A nanobody against a Frankia FHA domain protein

The surface this nanobody covers on its target, an FHA domain-containing protein from Frankia, is a patch of β-strands bordered by loops, where aliphatic side chains sit among polar and charged ones.

Target sequence: MRTRSWAAEVAPDRAYFDRGDDGSAVFPANAASRLIPLTGARSLIGRRSRSLSISPRIDLSLDPEDTGVSRSHAVLDHPPGGPLTVTDLGSSNGTRLGDDLKLLVKGVAVELADGDRLYLGSWTRITFHAR

Starting nanobody: QVQLVESGGGLVQPGRSLRLSCAASGYISDYVELAWYRQAPGKQRELVASIFEGDITIYADSVKGRFTISRDNGKNTVYLQMNSLKPEDTAVYYCNVGLGDYWGQGTQVTVSS

Co-folded model of the target and the binder:
Amino acid sequence: MRTRSWAAEVAPDRAYFDRGDDGSAVFPANAASRLIPLTGARSLIGRRSRSLSISPRIDLSLDPEDTGVSRSHAVLDHPPGGPLTVTDLGSSNGTRLGDDLKLLVKGVAVELADGDRLYLGSWTRITFHAR
Amino acid sequence: QVQLVESGGGLVQPGRSLRLSCAASGYISDYVELAWYRQAPGKQRELVASIFEGDITIYADSVKGRFTISRDNGKNTVYLQMNSLKPEDTAVYYCNVGLGDYWGQGTQVTVSS
């Protein structure tokens, strides 16, 4: 297996927001997508917490903040020569994979392929790109 | 800056157990992630086990079912219980906290008949 280079595209997703929303959350209509290179072997998905010394690589506390995302929501692992995997860390609202929004089992690593999408929080979609 | 000191390594026969300890100079509860890595001669350092807040654990496939990571926040210590040891487990084992920010000096584990 050859070593791949990965990036994460973070964007609000209207369809995901609409399927999970009972009317209490607000969709961030003006938010731009972000492309975040995954340059290390491990990247945290979450929200910044100074008290826990948490500075996630994929930080959903940036404007606009998705408060449906946990501080330590999920972790991405990419060992040398290995696949990219995601593990839900016991998030409050879960981590969902693909268009059918399959809920990941907490603590169980799931391999990601080029173009796979995660959905988390109230409106966040993360799309993974291999090079 | 936290300092980490590993102990518990040694030479053991295949099938035996060892328990590694990592003593921290600061509060391990301040970190979202605590981990053990290992590096065999000529190989890249690889994740062995990690434990996150809420006690969610992640293990390398090669050690699942044999190794257990744990922590004692009161003693500021991270543990790795290594059962059913195999020659391929031979490596220097490193304690890590802070998602790669702080590393110990390592402790040698050698599994040989």

Numbering is sequential along each chain and follows no antibody scheme. All structures and outcomes here are computational predictions assessed at the interface, not measurements.

At the start, the binder's CDR1 rests Val32 on target Ile54 and forms a salt bridge from Glu33 to target Arg42. In CDR2, Ser50 hydrogen-bonds to that arginine and Glu53 to target Ser72, while binder Phe52, Ile56 and Ile58 cover the area around target Val75, Thr87 and Leu89. Leu99 of CDR3 lies against target Arg42 and Leu44, and framework Gln44 meets target Pro80. Each candidate is built on, and compared with, the best design so far, the incumbent.

If D30R, Y31F and E53R are made together, binding is likely to be far poorer. In CDR1, Asp30 only grazes target Leu52 and Ser53, and Tyr31 has no regular partner, whereas Glu53 in CDR2 bonds to target Ser72. The mutant cannot be placed reliably on the target. Losing that hydrogen-bond acceptor may contribute, but no single mutation can be blamed.

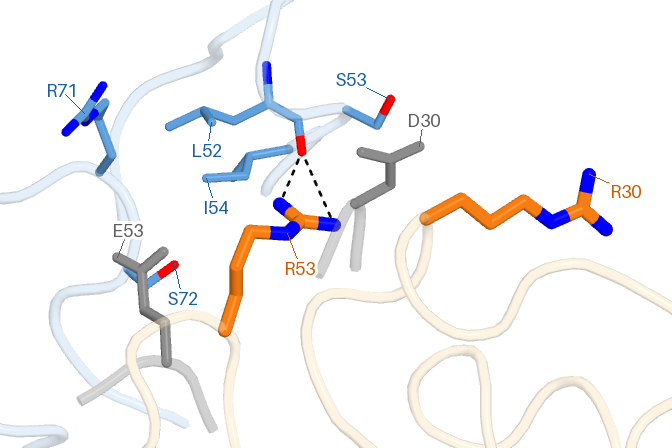
E53R and D30R are shown near target Leu52, Ser53, Ile54, Arg71 and Ser72, with old side chains gray, new ones orange and target residues blue. These views use one predicted model apiece and draw its polar contacts as dashes; some don't hold up in repeat predictions, and the text doesn't count them.

Combining D30R, T57R and L99F in the binder is expected to raise affinity, and this candidate becomes the incumbent. Binder Phe99 inherits the leucine's contacts with target Arg42 and Leu44, plausibly offering them a broader face. Binder Arg30 just brushes target Leu52, Arg57 in CDR2 gives up the threonine's faint touch on target Gly107, and binder Glu53 loses its bond to target Ser72. The ring is a tempting explanation, but the gain belongs to the set.

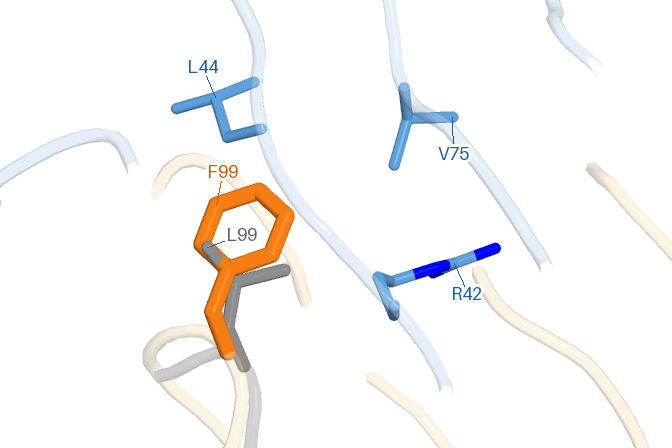
L99F is shown with target Arg42, Leu44 and Val75.

With I58F, predicted binding deteriorates sharply versus the incumbent. Ile58 in CDR2 sits against the strand residue Thr87 of the target, and with phenylalanine there no dependable complex emerges. The ring may be too bulky for the space.

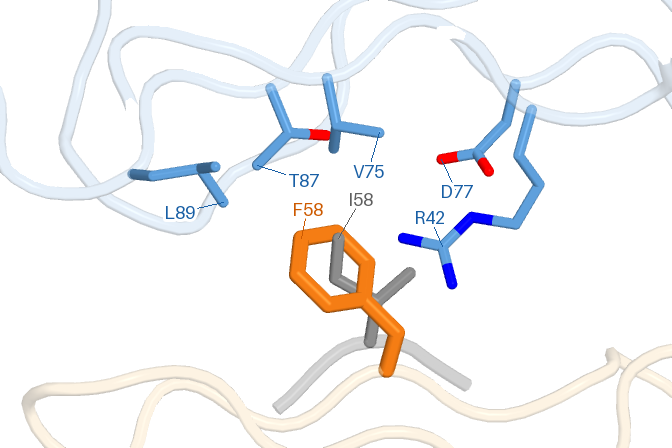
I58F is shown with target Arg42, Val75, Asp77, Thr87 and Leu89.

If Y31Q is made, binding is likely to be much poorer. Where the CDR1 tyrosine has no lasting contact, glutamine touches target Leu52, hydrogen-bonds to target Arg71 and makes a backbone hydrogen bond to target Ser72. Binder Ser29 and Phe99 also reach target Leu52 and Val75, respectively, while binder Phe52 leaves target Arg42. These contacts do not readily explain so large a loss.

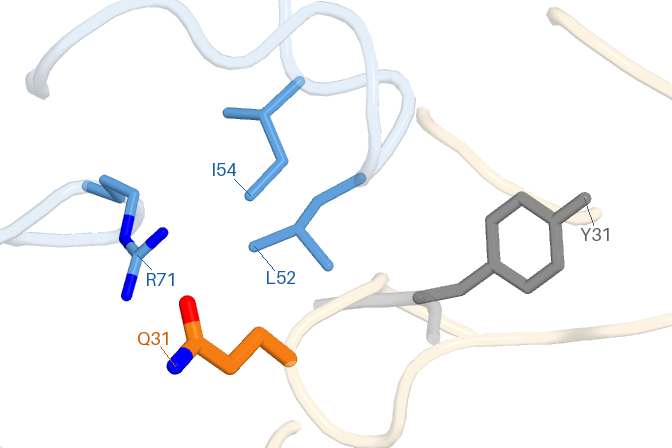
Y31Q is shown near target Leu52, Ile54 and Arg71, with the old binder superimposed on the new pose.

I56D in the binder is expected to lower affinity greatly. Ile56 of CDR2 nestles against target Leu89, Lys106 and Gly107, and the aspartate version finds no convincing binding mode. Despite the nearby lysine, this spot probably needs nonpolar surface, and a carboxylate is costly to bury.

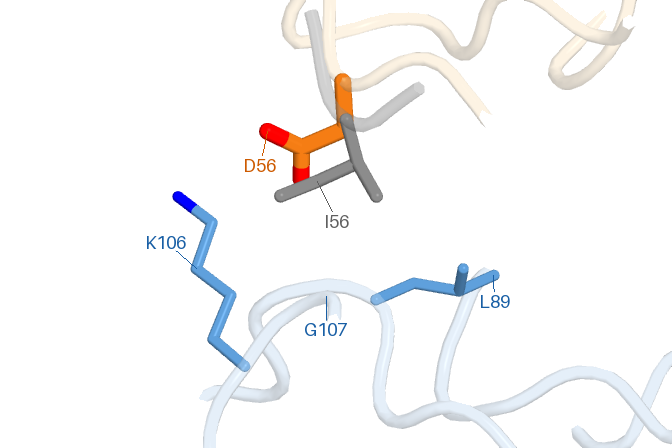
I56D is shown with target Leu89, Lys106 and Gly107.

With D101N, predicted binding holds about steady, and the incumbent stays. Neither aspartate nor asparagine at this CDR3 position engages the target consistently, which may be why removing the charge matters so little.

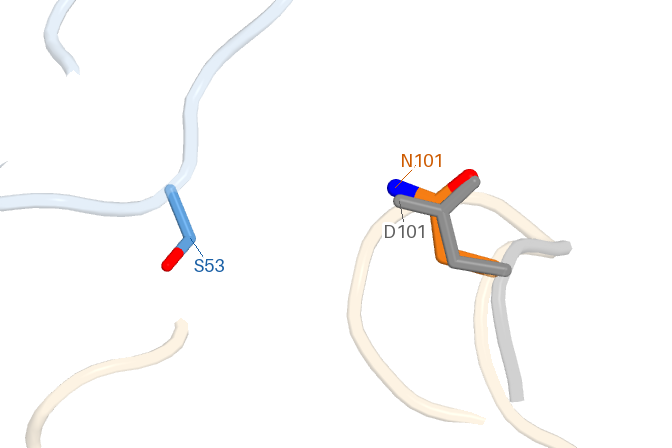
D101N is shown with target Ser53.

If R30Y, I58L and F99V are made together, binding is likely to be far poorer. In the incumbent, Arg30 skims target Leu52, Ile58 contacts target Thr87, and Phe99 covers target Arg42 and Leu44. The candidate has no trustworthy placement. Valine removes much of the ring's surface and leucine moves the isoleucine's branch point, but the effects cannot be separated.

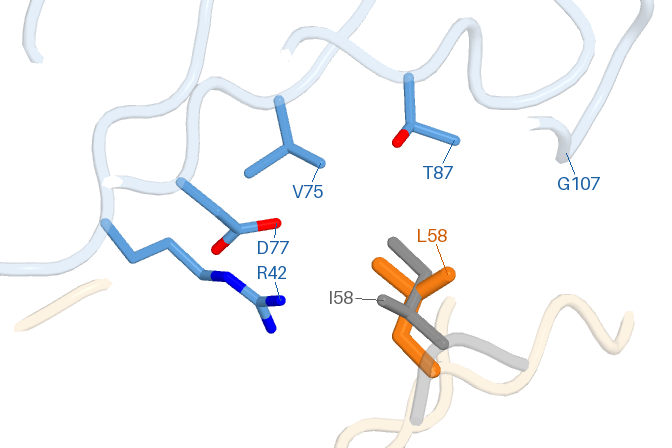
I58L is shown with target Arg42, Val75, Asp77, Thr87 and Gly107.

S50W in the binder is expected to lower affinity severely. The small CDR2 serine hydrogen-bonds to target Arg42, and with tryptophan the arrangement of the complex becomes uncertain. The indole removes the hydroxyl and probably crowds the arginine too.

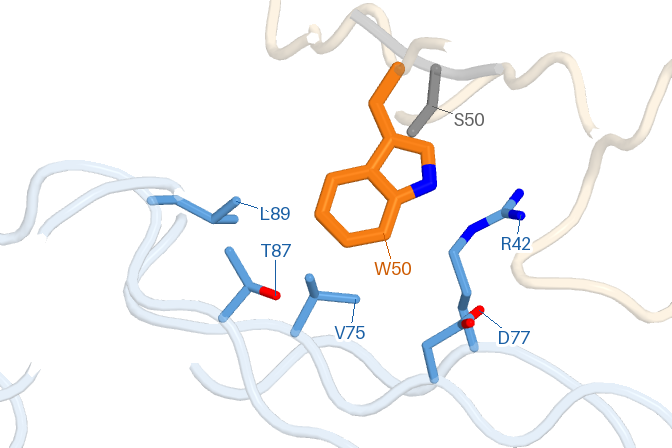
S50W is shown with target Arg42, Val75, Asp77, Thr87 and Leu89.

With G54T, predicted binding improves, and the mutation is carried forward. Gly54 in CDR2 has no stable contact, but threonine hydrogen-bonds to the backbone of target Leu89. CDR1 also engages more closely: Arg30 forms a main-chain hydrogen bond with target Ser53, Tyr31 leans on that serine, and Val32 reaches target Leu44. Anchoring one loop may help seat its neighbour.

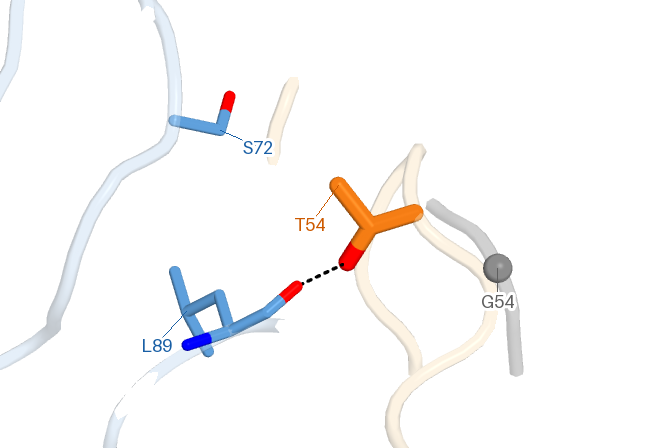
G54T is shown with target Ser72 and Leu89.

If V32M is made, binding is likely to be poorer. The CDR1 valine now touches target Leu44, Leu52 and Ile54, whereas methionine meets target Ile54 and Ser72. The binder also loses the hydrogen bonds from Arg30 to target Ser53 and from Glu53 to target Ser72, which the incumbent has regained, along with Phe52's contact with target Val75. The flexible chain seems to fit this hydrophobic patch less well.

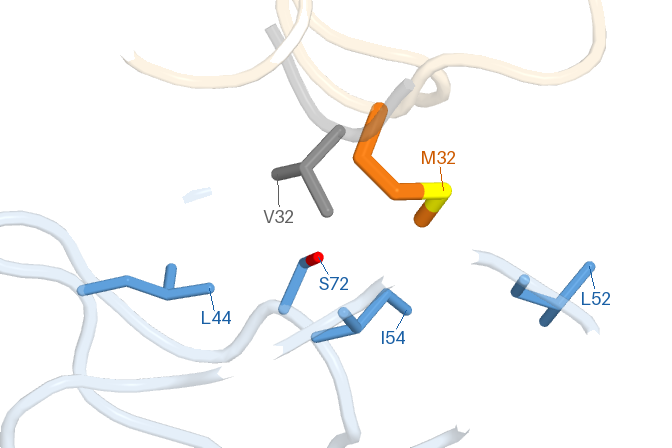
V32M is shown with target Leu44, Leu52, Ile54 and Ser72.

V32F in the binder is expected to raise affinity, giving a new incumbent. Phenylalanine keeps the valine's contacts with target Leu44 and Ile54, and its backbone hydrogen-bonds to that of target Leu52. Binder Arg30 gains a backbone hydrogen bond to target Ser53, and framework Gln44 and Leu47 settle on target Pro80 and Arg42, respectively, although binder Phe99 leaves target Ile54. Given the methionine result, shape and rigidity probably matter more than size alone.

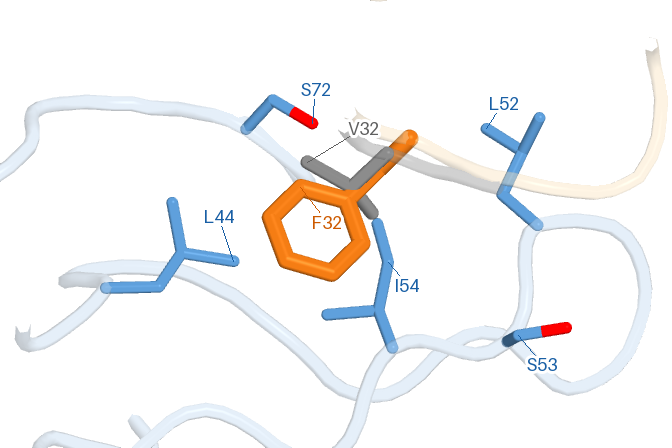
V32F is shown with target Leu44, Leu52, Ser53, Ile54 and Ser72.

With F52Y, predicted binding deteriorates. Either ring at this CDR2 position lies on target Val75 and Leu89, and binder Tyr37 even gains a hydrogen bond to target Arg42. The contacts leave the loss unexplained, though a hydroxyl may be unwelcome in such nonpolar surroundings.

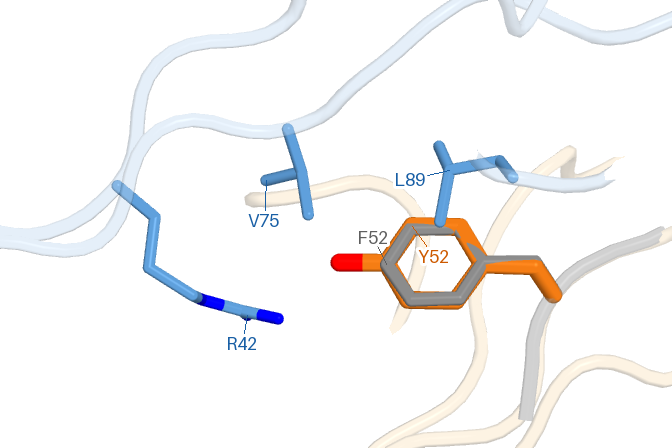
F52Y is shown with target Arg42, Val75 and Leu89.

If E33D is made, binding is likely to be much poorer. The salt bridge from CDR1 to target Arg42 dwindles to a glancing touch, presumably because aspartate, one methylene shorter, lacks the reach. Binder Leu47 also leaves that arginine, and the backbone hydrogen bonds from binder Arg30 and Phe32 to target Ser53 and Leu52 disappear. Keeping the charge is apparently not enough.

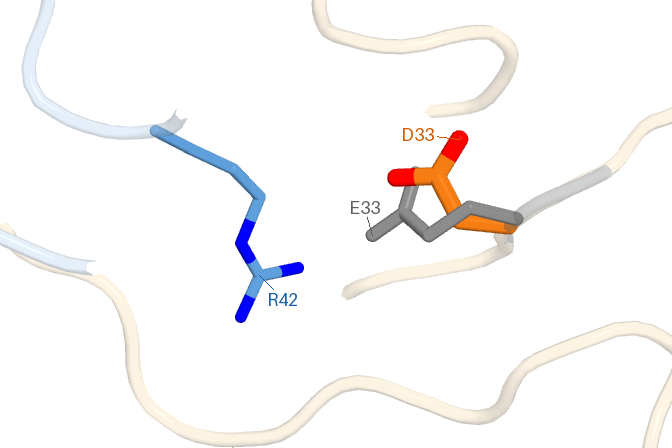
E33D is shown with target Arg42.

T54I in the binder is expected to lower affinity greatly. Isoleucine is β-branched like threonine and touches target Gly90, but has no hydroxyl for the backbone of target Leu89. In CDR1, Phe32 picks up target Ser72, but Tyr31 leaves target Ser53 and the backbone bonds to target Leu52 and Ser53 are lost. This supports the idea of the threonine hydroxyl as an anchor.

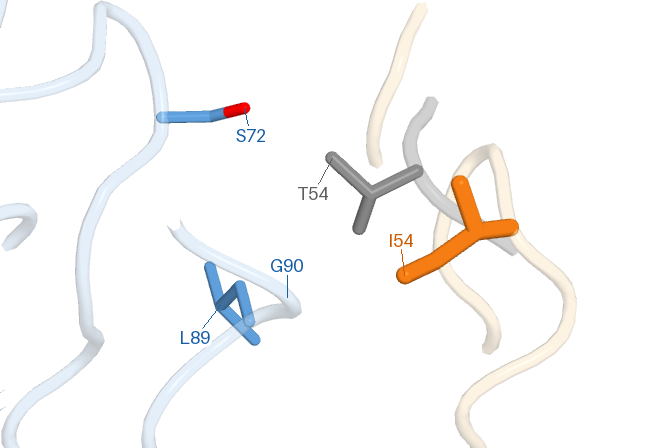
T54I is shown with target Ser72, Leu89 and Gly90.

With Y31Q, F52L and F99M together, predicted binding deteriorates steeply. The incumbent's Tyr31 rests on target Ser53, its Phe52 on target Val75 and Leu89, and its Phe99 on target Arg42, Ser43, Leu44 and Val75. Without these rings, no credible complex is predicted. Lost aromatic surface is a reasonable guess, though Y31Q alone is already damaging in an earlier background.

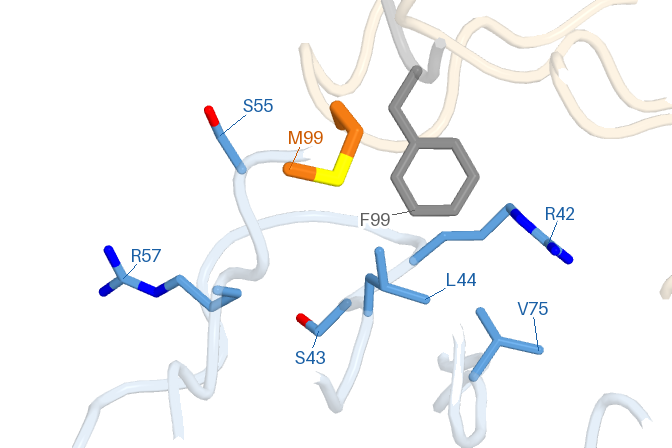
F99M is shown with target Arg42, Ser43, Leu44, Ser55, Arg57 and Val75.

If R57W is made, binding is likely to be far poorer. Neither side chain at this CDR2 position holds on to the target. Yet binder Phe32 trades target Leu44 for target Ser72 and Leu89, and CDR1 loses its backbone bonds to target Leu52 and Ser53. The effect looks indirect, and the contacts do not reveal its cause.

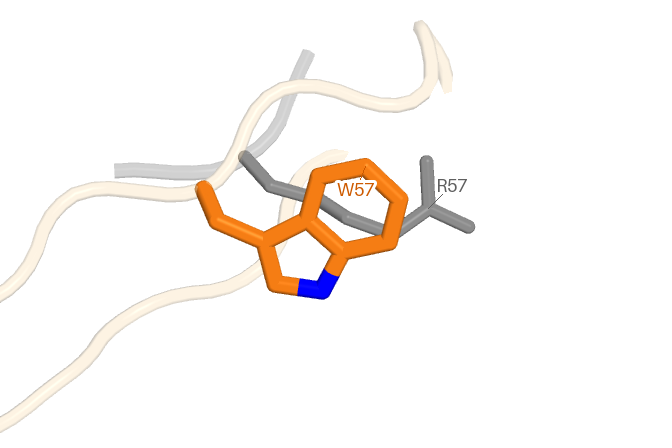
R57W is shown with no target residue close enough to draw.

F52G in the binder is expected to lower affinity drastically. Glycine strips away the CDR2 ring that covers target Val75 and Leu89, and the nanobody no longer has a well-defined position. An empty space and a looser loop could both contribute.

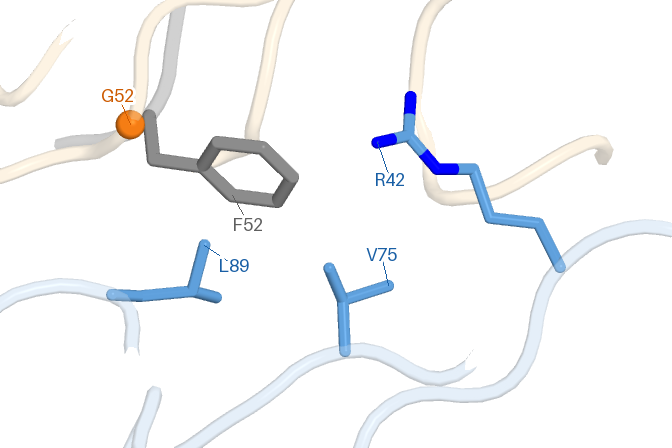
F52G is shown with target Arg42, Val75 and Leu89.

The best design overall is the V32F candidate, which carries D30R, V32F, G54T, T57R and L99F. It is predicted to bind far better than the starting nanobody, and its interface is modelled with confidence.

Final sequence: QVQLVESGGGLVQPGRSLRLSCAASGYISRYFELAWYRQAPGKQRELVASIFETDIRIYADSVKGRFTISRDNGKNTVYLQMNSLKPEDTAVYYCNVGFGDYWGQGTQVTVSS

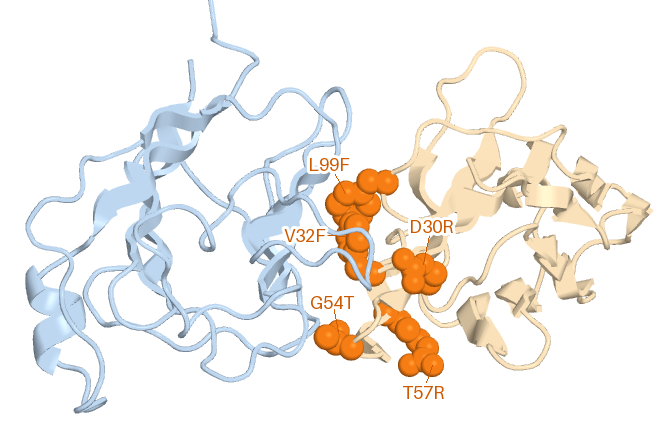
The whole final complex is shown with the target pale blue, the binder pale orange and the side chains that differ from the start as orange spheres.

On this target, the predictions favor a binder that surrounds target Arg42, with a full-length glutamate at binder position 33 for the salt bridge and a small hydrogen-bonding serine at 50. They favor phenylalanine at binder position 32, over target Leu44 and Ile54, and at 52, over target Val75 and Leu89. Binder Phe99 suits target Arg42 and Leu44, though it is never tested alone. Isoleucines at binder positions 56 and 58 cover the region around target Thr87 and Leu89, and threonine at 54 supplies a hydroxyl to the target backbone.

The predictions disfavor shortening binder Glu33, putting large rings at binder positions 50 or 58, a carboxylate at 56, methionine at 32, isoleucine at 54, or tyrosine or glycine at 52. They also argue for preserving the CDR1 backbone bonds to target Leu52 and Ser53, and for caution even where a residue seems idle: D101N is tolerated, but Y31Q and R57W each carry a large predicted cost.